A tryptophan on a β-strand, offering a broad aromatic face and a hydrogen-bond donor, was the most distinctive residue of the site. The target was the single-stranded DNA-binding protein of a Saprospiraceae bacterium, and the binder was a 68-residue miniprotein with two helices. All structures and outcomes described here were computed, and none was measured.

Target sequence: MVNKVILIGNLGQDPEIRQFETNSVASFSLATSESYIDKAGQKQTITEWHRISVWGKAAEIVQKYLKKGSKVYVEGKLTYRKYTDTQGVERNVTEIKADNFRFLDSASSSGTSNFAPKDDEKPIDAPNFDESMDDLPF

Starting binder sequence: SEIEKQIAEVEAKMAKLQAEMDAVVAEMNARGGPSAAEEKRYMDNYHNPFMDLDMELMKLEEELAKAQ

Predicted starting complex, target first:
Amino acid sequence: MVNKVILIGNLGQDPEIRQFETNSVASFSLATSESYIDKAGQKQTITEWHRISVWGKAAEIVQKYLKKGSKVYVEGKLTYRKYTDTQGVERNVTEIKADNFRFLDSASSSGTSNFAPKDDEKPIDAPNFDESMDDLPF
Amino acid sequence: SEIEKQIAEVEAKMAKLQAEMDAVVAEMNARGGPSAAEEKRYMDNYHNPFMDLDMELMKLEEELAKAQ
């Protein structure tokens, strides 16, 4: 069976970070957009918002590098939950538990780093591969 | 505007909930961190409601941009 989500989008707000003594979680909303031409011939954009959670050491990296507007590639799985809010309303939650991500937004200056073809300003130790190996098979 | 009032209300709810979340996390850390059951209760009682408000805020801000 396969449960896989792949998204590229922008953060809507700075990530919400919570650090427990033995673990961390980062949570954020991610916007993806698609465009179409309406009946009047004008370009329209539809934005979808996705809930992303990142657990463990990867959460600290999210805290360090991602902020409102950051562009990110995310791989993860869909999770579904229900809870009752403070007004007594049952809510359905669709959340993407990320198991891999890459920063696509270069906020650094255009320094002389020729180390990476497209991400020459990103910090070197972003641990995309280590987090994916640690998260099997949640 | 009405949309701006709704945004302020959601932001106020988020700020209050975030303060509660900070306190709960600090308490769990004082006990050496959450058990799996405490983590699930945190997700259900704090994280999920907070993220629902965040999603509502994003949609309200989108509505505001369209109205302007």

Binder helix 1 lay against the target's Glu16, Arg18 and Phe20, while helix 2 crossed the strands bearing Trp49, Arg51 and Tyr83. Each step was compared with the working design, the best found up to that point.

## Step 1: Met58Gln

Met58Gln left predicted binding essentially as it was. On helix 2, the methionine had rested against the target's Gly12, Gln13 and Trp49, and glutamine kept the contacts with Gly12 and Trp49. A polar side chain of similar length thus seemed tolerable, but it was not retained.

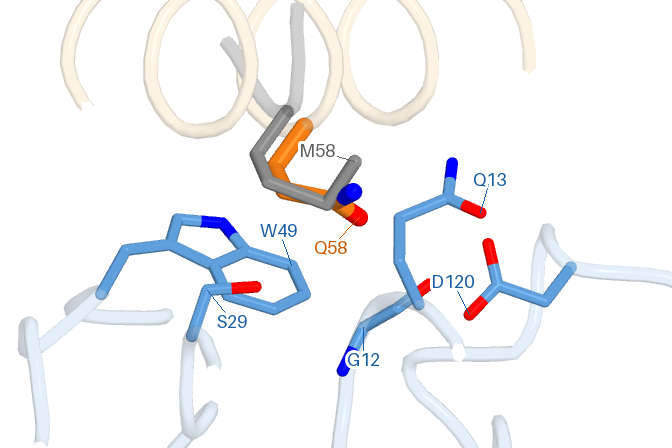
Met58Gln near target Gly12, Gln13, Ser29 and Trp49, with the old side chain gray, the new one orange and target residues blue. Here and below, any dashes link polar atoms that lie close in one sampled model; the text counts only contacts that most of the models share.

## Step 2: Asp52Ser

For Asp52Ser, the prediction was reduced binding. The helix 2 aspartate had formed a salt bridge with the target's Arg51 and a hydrogen bond with Tyr83. With serine, which is shorter and uncharged, the binder could not be placed reliably, suggesting that the carboxylate anchored it. Asp52 stayed.

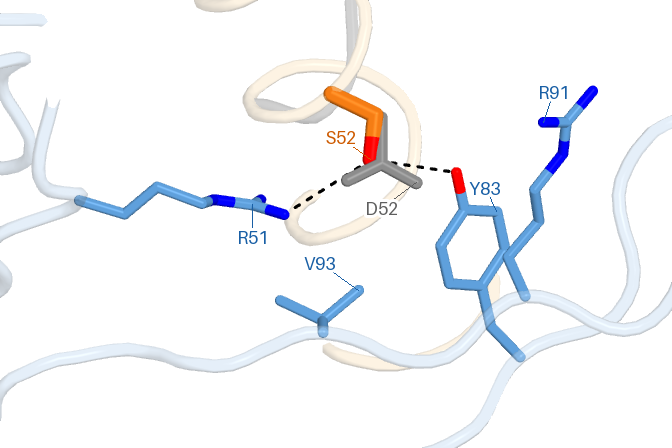
Asp52Ser with target Arg51, Tyr83, Arg91 and Val93.

## Step 3: Gln18Arg

Gln18Arg pushed predicted binding upward. On helix 1, a hydrogen bond to the target's Glu16 became a salt bridge, which apparently outweighed the nearby like charge of the target's own Arg18. The binder's Glu62 also gained contact with target Thr47. This variant became the working design.

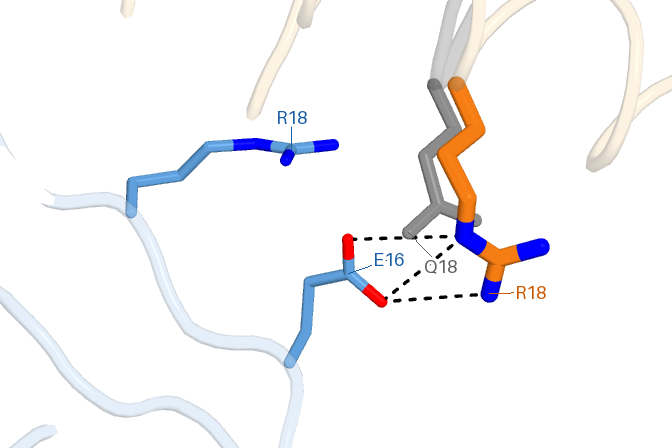
Gln18Arg with target Glu16 and Arg18.

## Step 4: Phe50Ser

With Phe50Ser, binding was likely to be poorer. The helix 2 ring had lain against the target's Glu16, whereas serine made no lasting contact, and the binder's Asn48 lost its hydrogen bond to target Arg51. A small side chain probably left this patch uncovered, and Phe50 was kept.

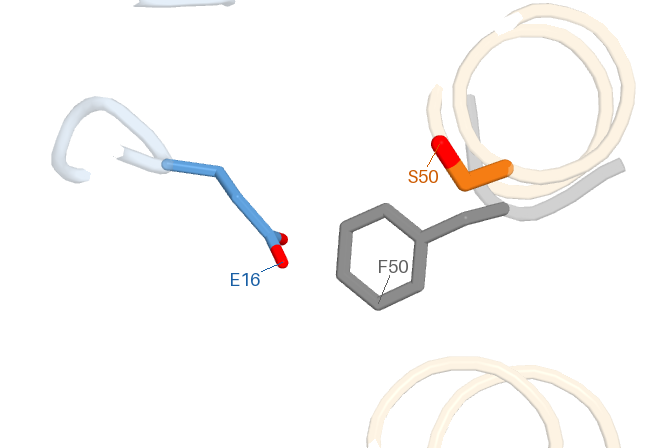
Phe50Ser with target Glu16.

## Step 5: His47Arg

The His47Arg variant was predicted to bind more weakly than the working design. The helix 2 histidine had only grazed the target's Ser27, Arg51 and Glu95. Arginine met target Phe103 instead, with the binder in a different pose. A long cation may have been unwelcome beside Arg51, and the substitution was dropped.

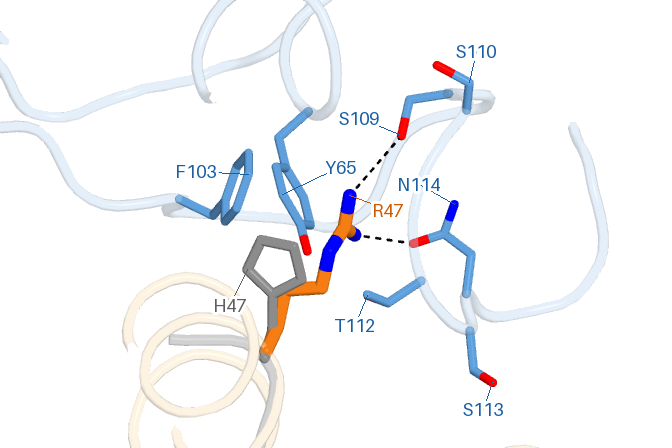
His47Arg, with the old binder laid onto the new pose, near target Tyr65, Phe103 and Ser109.

## Step 6: Asn29Trp/Gly32Ser

Asn29Trp/Gly32Ser sharply reduced predicted binding. Asn29, on helix 1, had hydrogen-bonded to the backbone of target Gln19 and Glu21, while Gly32 in the loop had brushed Glu21 and Thr22. The variant had no dependable pose and was discarded. Tryptophan could hardly reproduce the amide's bonds, although serine may also have strained the loop.

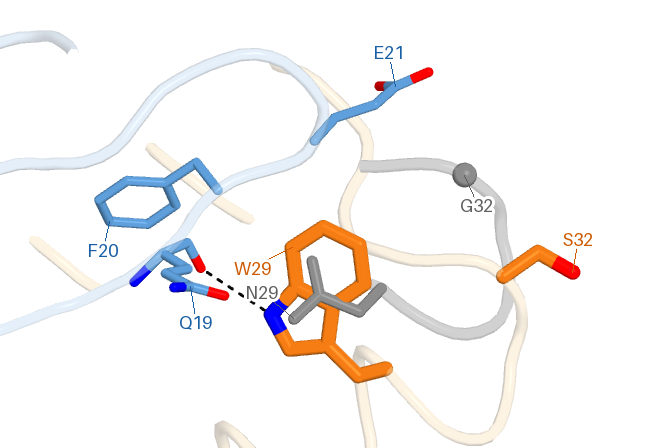
Asn29Trp/Gly32Ser with target Gln19, Phe20 and Glu21.

## Step 7: Asn48His

For Asn48His, the prediction was little change in binding. Histidine kept this helix 2 position against the target's Tyr83 and Val93, but exchanged a hydrogen bond to Arg51 for one to Arg81. The trade appeared even, and the working design stood.

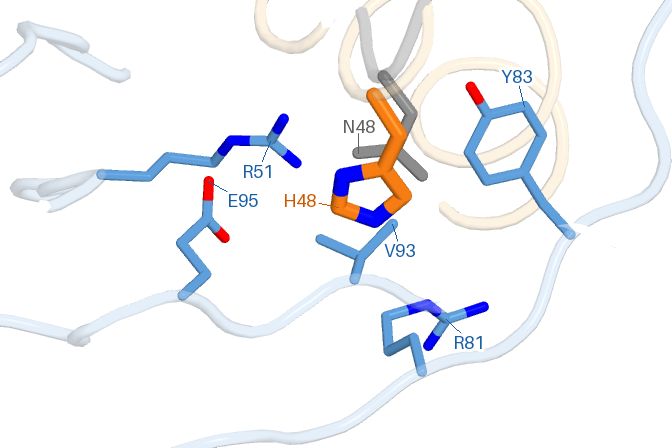
Asn48His with target Arg51, Arg81, Tyr83, Val93 and Glu95.

## Step 8: Asn48Trp/Met55Tyr

Asn48Trp/Met55Tyr moved predicted binding downward. Tryptophan spread across the target's Arg81, Tyr83, Val93 and Glu95 but lacked the hydrogen bond to Arg51. Further along helix 2, tyrosine added Arg51 to methionine's contact with Trp49. Meanwhile the binder's Met51 lost target Arg51, and Glu62 lost target Thr47. The larger rings may have displaced their neighbors, and neither was kept.

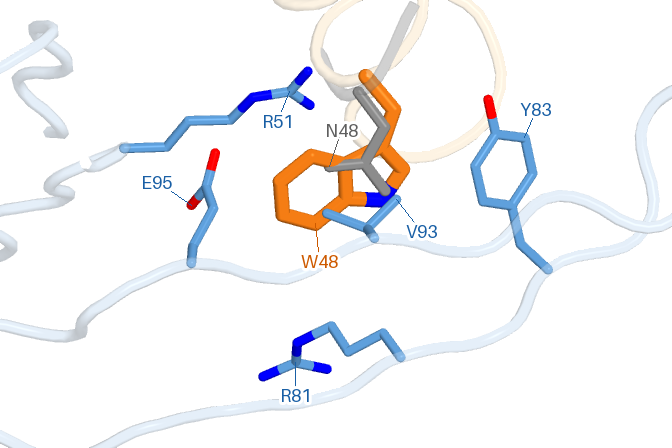
Asn48Trp with target Arg51, Arg81, Tyr83, Val93 and Glu95.

## Step 9: Arg18Tyr/Val25Met

With Arg18Tyr/Val25Met, binding was expected to be far poorer. On helix 1, arginine had paired with the target's Glu16 and valine had leaned on Phe20. No credible placement emerged for the variant, which was set aside. Tyrosine could not form the salt bridge, but the longer methionine may have shared the blame.

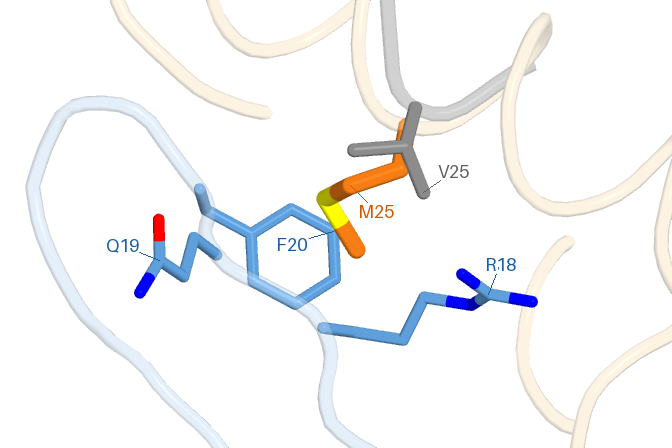
Val25Met, with the variant laid onto the earlier design's pose, beside target Arg18, Gln19 and Phe20.

## Step 10: Asp54Glu/Glu62Thr

The Asp54Glu/Glu62Thr variant was predicted to bind far more strongly than the working design, and replaced it. Glutamate kept aspartate's hydrogen bond to the target's Ser29 and, being longer, also settled against Ser29 and Gln13. Later in helix 2, threonine still touched target Thr47 and hydrogen-bonded to Trp49, but gave up the hydrogen bond to Thr47. Helix 1 contacts shifted too, with Val25 and Asn29 leaving target Phe20. The added reach at position 54 plausibly helped, although neither substitution was tested alone.

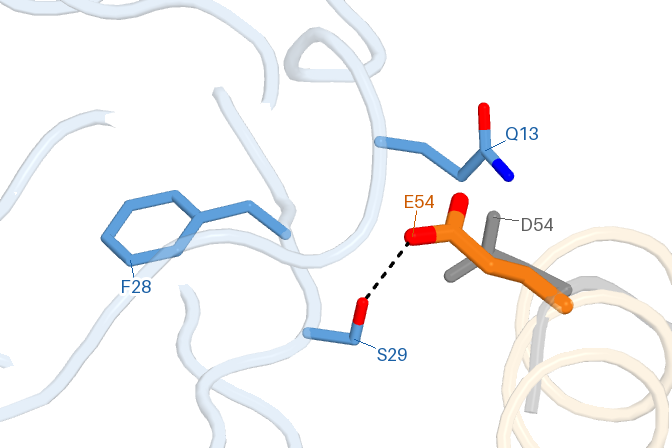
Asp54Glu with target Gln13, Phe28 and Ser29.

## Step 11: Asn48His/Met58Asn

Asn48His/Met58Asn boosted predicted binding. Histidine lay against the target's Tyr83 and Val93, without the hydrogen bond to Arg51. Where methionine had offered only packing, asparagine hydrogen-bonded to target Gln13 and Ser29 while staying against Trp49. The binder's Val25 and Asn29 also regained target Phe20. Since Asn48His alone had been neutral in an earlier background, Asn58 was the likelier contributor. Both were carried forward.

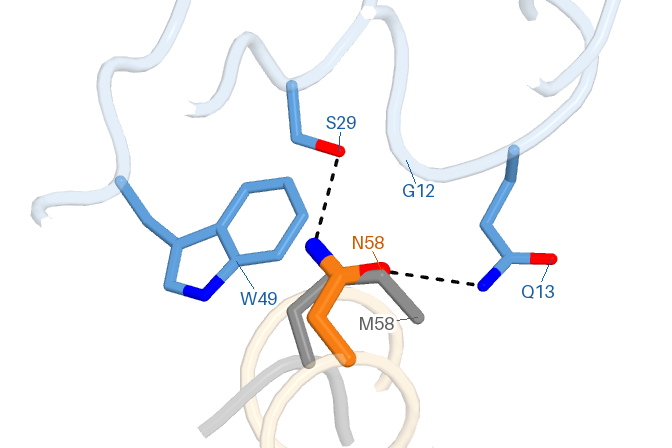
Met58Asn with target Gly12, Gln13, Ser29 and Trp49.

## Step 12: His47Trp/Met51Phe

For His47Trp/Met51Phe, the prediction was weaker binding. Histidine by now hydrogen-bonded to the target's Glu95, whereas tryptophan lay across Glu16, Arg18 and Val25 to Ser27. On the next helical turn, phenylalanine kept methionine's contact with target Arg51 but traded Phe28 for Glu16 and Ser27. The added surface apparently did not repay the lost contacts, and the pair was rejected.

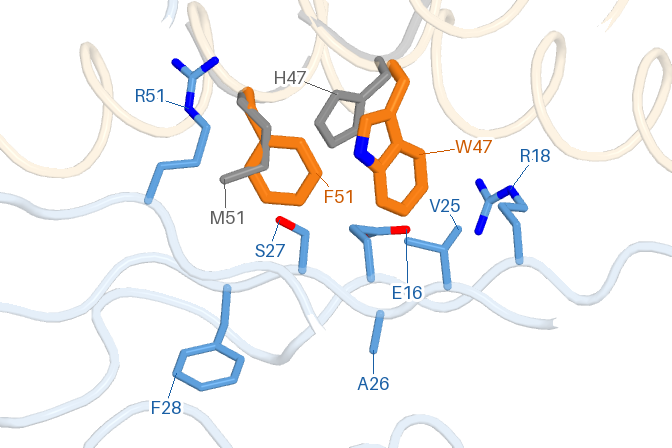
His47Trp/Met51Phe with target Glu16, Arg18, Ser27, Phe28 and Arg51.

## Step 13: Leu57Lys/Asn58Gly

Leu57Lys/Asn58Gly drove predicted binding steeply downward. Lysine kept leucine's contact with the target's Gln13 and added a hydrogen bond. Glycine, however, lost the bonds to Gln13 and Ser29 and scarcely reached Trp49. Removing that side chain, and perhaps loosening helix 2, seemed the likelier cause, though it was not isolated. Neither substitution was adopted.

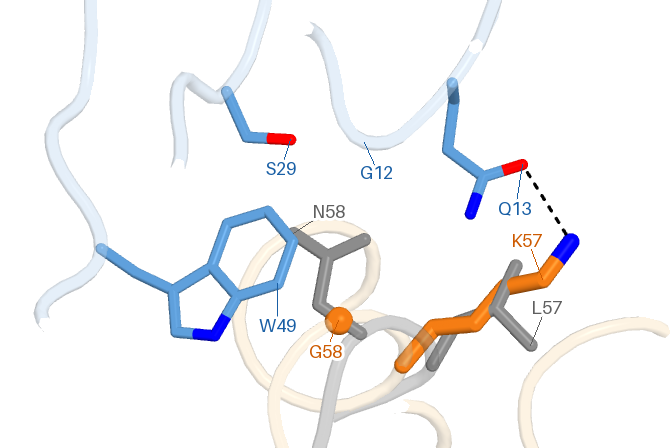
Leu57Lys/Asn58Gly with target Gly12, Gln13, Ser29 and Trp49.

## Step 14: Val25Ile/Glu54Asp

With Val25Ile/Glu54Asp, binding was likely to be poorer. Isoleucine added target Arg18 to valine's contact with Phe20. Aspartate still hydrogen-bonded to the target's Ser29, but no longer fitted against it or bonded to its backbone. This agreed with step 10 in favoring the longer acid, although a cost from isoleucine could not be excluded. The working design was unchanged.

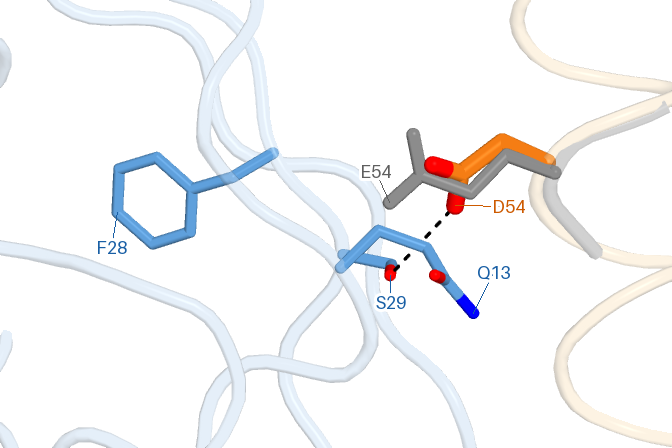
Glu54Asp with target Gln13, Phe28 and Ser29.

## Step 15: Gly32Asn/Glu61Asn

The Gly32Asn/Glu61Asn variant was predicted to bind less well than the working design. In the loop, either residue merely skimmed the target's Glu21. On helix 2, glutamate had hydrogen-bonded to target Gln13 and formed a salt bridge with Lys68, and the shorter, neutral asparagine did neither. That loss offered the simplest explanation, though the loop may also have needed glycine. Both original residues stayed.

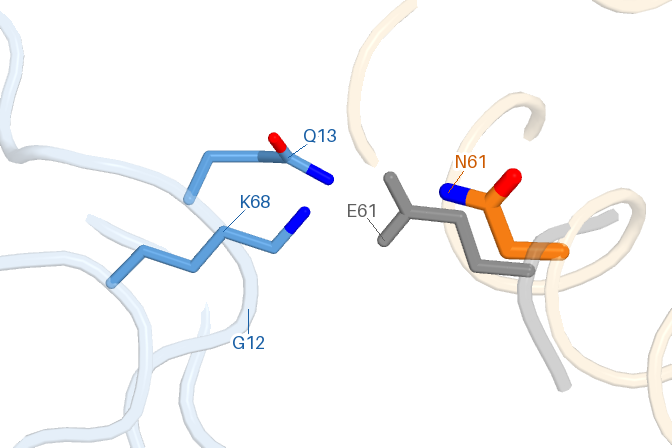
Glu61Asn with target Gly12, Gln13 and Lys68.

## Step 16: Phe50Ala/Met55Tyr

Phe50Ala/Met55Tyr lowered predicted binding and was not kept. Alanine, like serine before it, lost steady contact with the target's Glu16. Methionine had touched target Ser29, Trp49 and Arg51, whereas tyrosine reached only Trp49. Either could have been responsible, since tyrosine here was never tested alone.

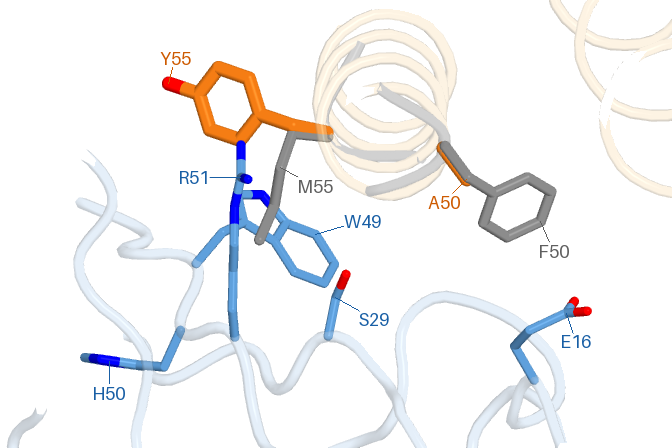
Phe50Ala/Met55Tyr with target Glu16, Ser29, Trp49, His50 and Arg51.

## What the predictions favored

The best design was that of step 11, carrying Gln18Arg/Asn48His/Asp54Glu/Met58Asn/Glu62Thr. It had a confidently modelled interface and was predicted to bind far better than the start.

Final binder sequence: SEIEKQIAEVEAKMAKLRAEMDAVVAEMNARGGPSAAEEKRYMDNYHHPFMDLEMELNKLETELAKAQ

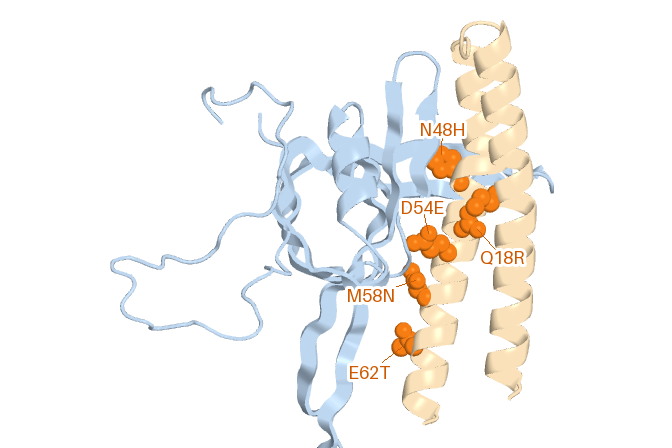
The final complex, with the target pale blue, the binder pale orange and side chains differing from the start as orange spheres.

The predictions favored complementary charges, most clearly the binder's Arg18 against target Glu16 and Asp52 against target Arg51 and Tyr83. Paired substitutions gave less direct support for Glu61 against target Lys68, and for Glu54 and Asn58 as polar partners of target Gln13 and Ser29. They also favored the amide of the binder's Asn29 along the target backbone at Gln19 and Glu21.

Around these, the preferred packing placed the binder's Phe50 over target Glu16, Val25 on target Phe20, and flexible methionines at 51 and 55 against the strand bearing Trp49 and Arg51. Histidine suited binder position 47, facing target Glu95, and either histidine or asparagine suited 48, beside target Tyr83.

The predictions argued against small side chains at binder positions 50, 52 and 58, arginine at 47, and replacing the loop's Gly32. Every variant that introduced tryptophan, tyrosine or phenylalanine also fared worse, always as part of a pair, so added bulk appeared to be a poor substitute for well-placed charges and hydrogen bonds.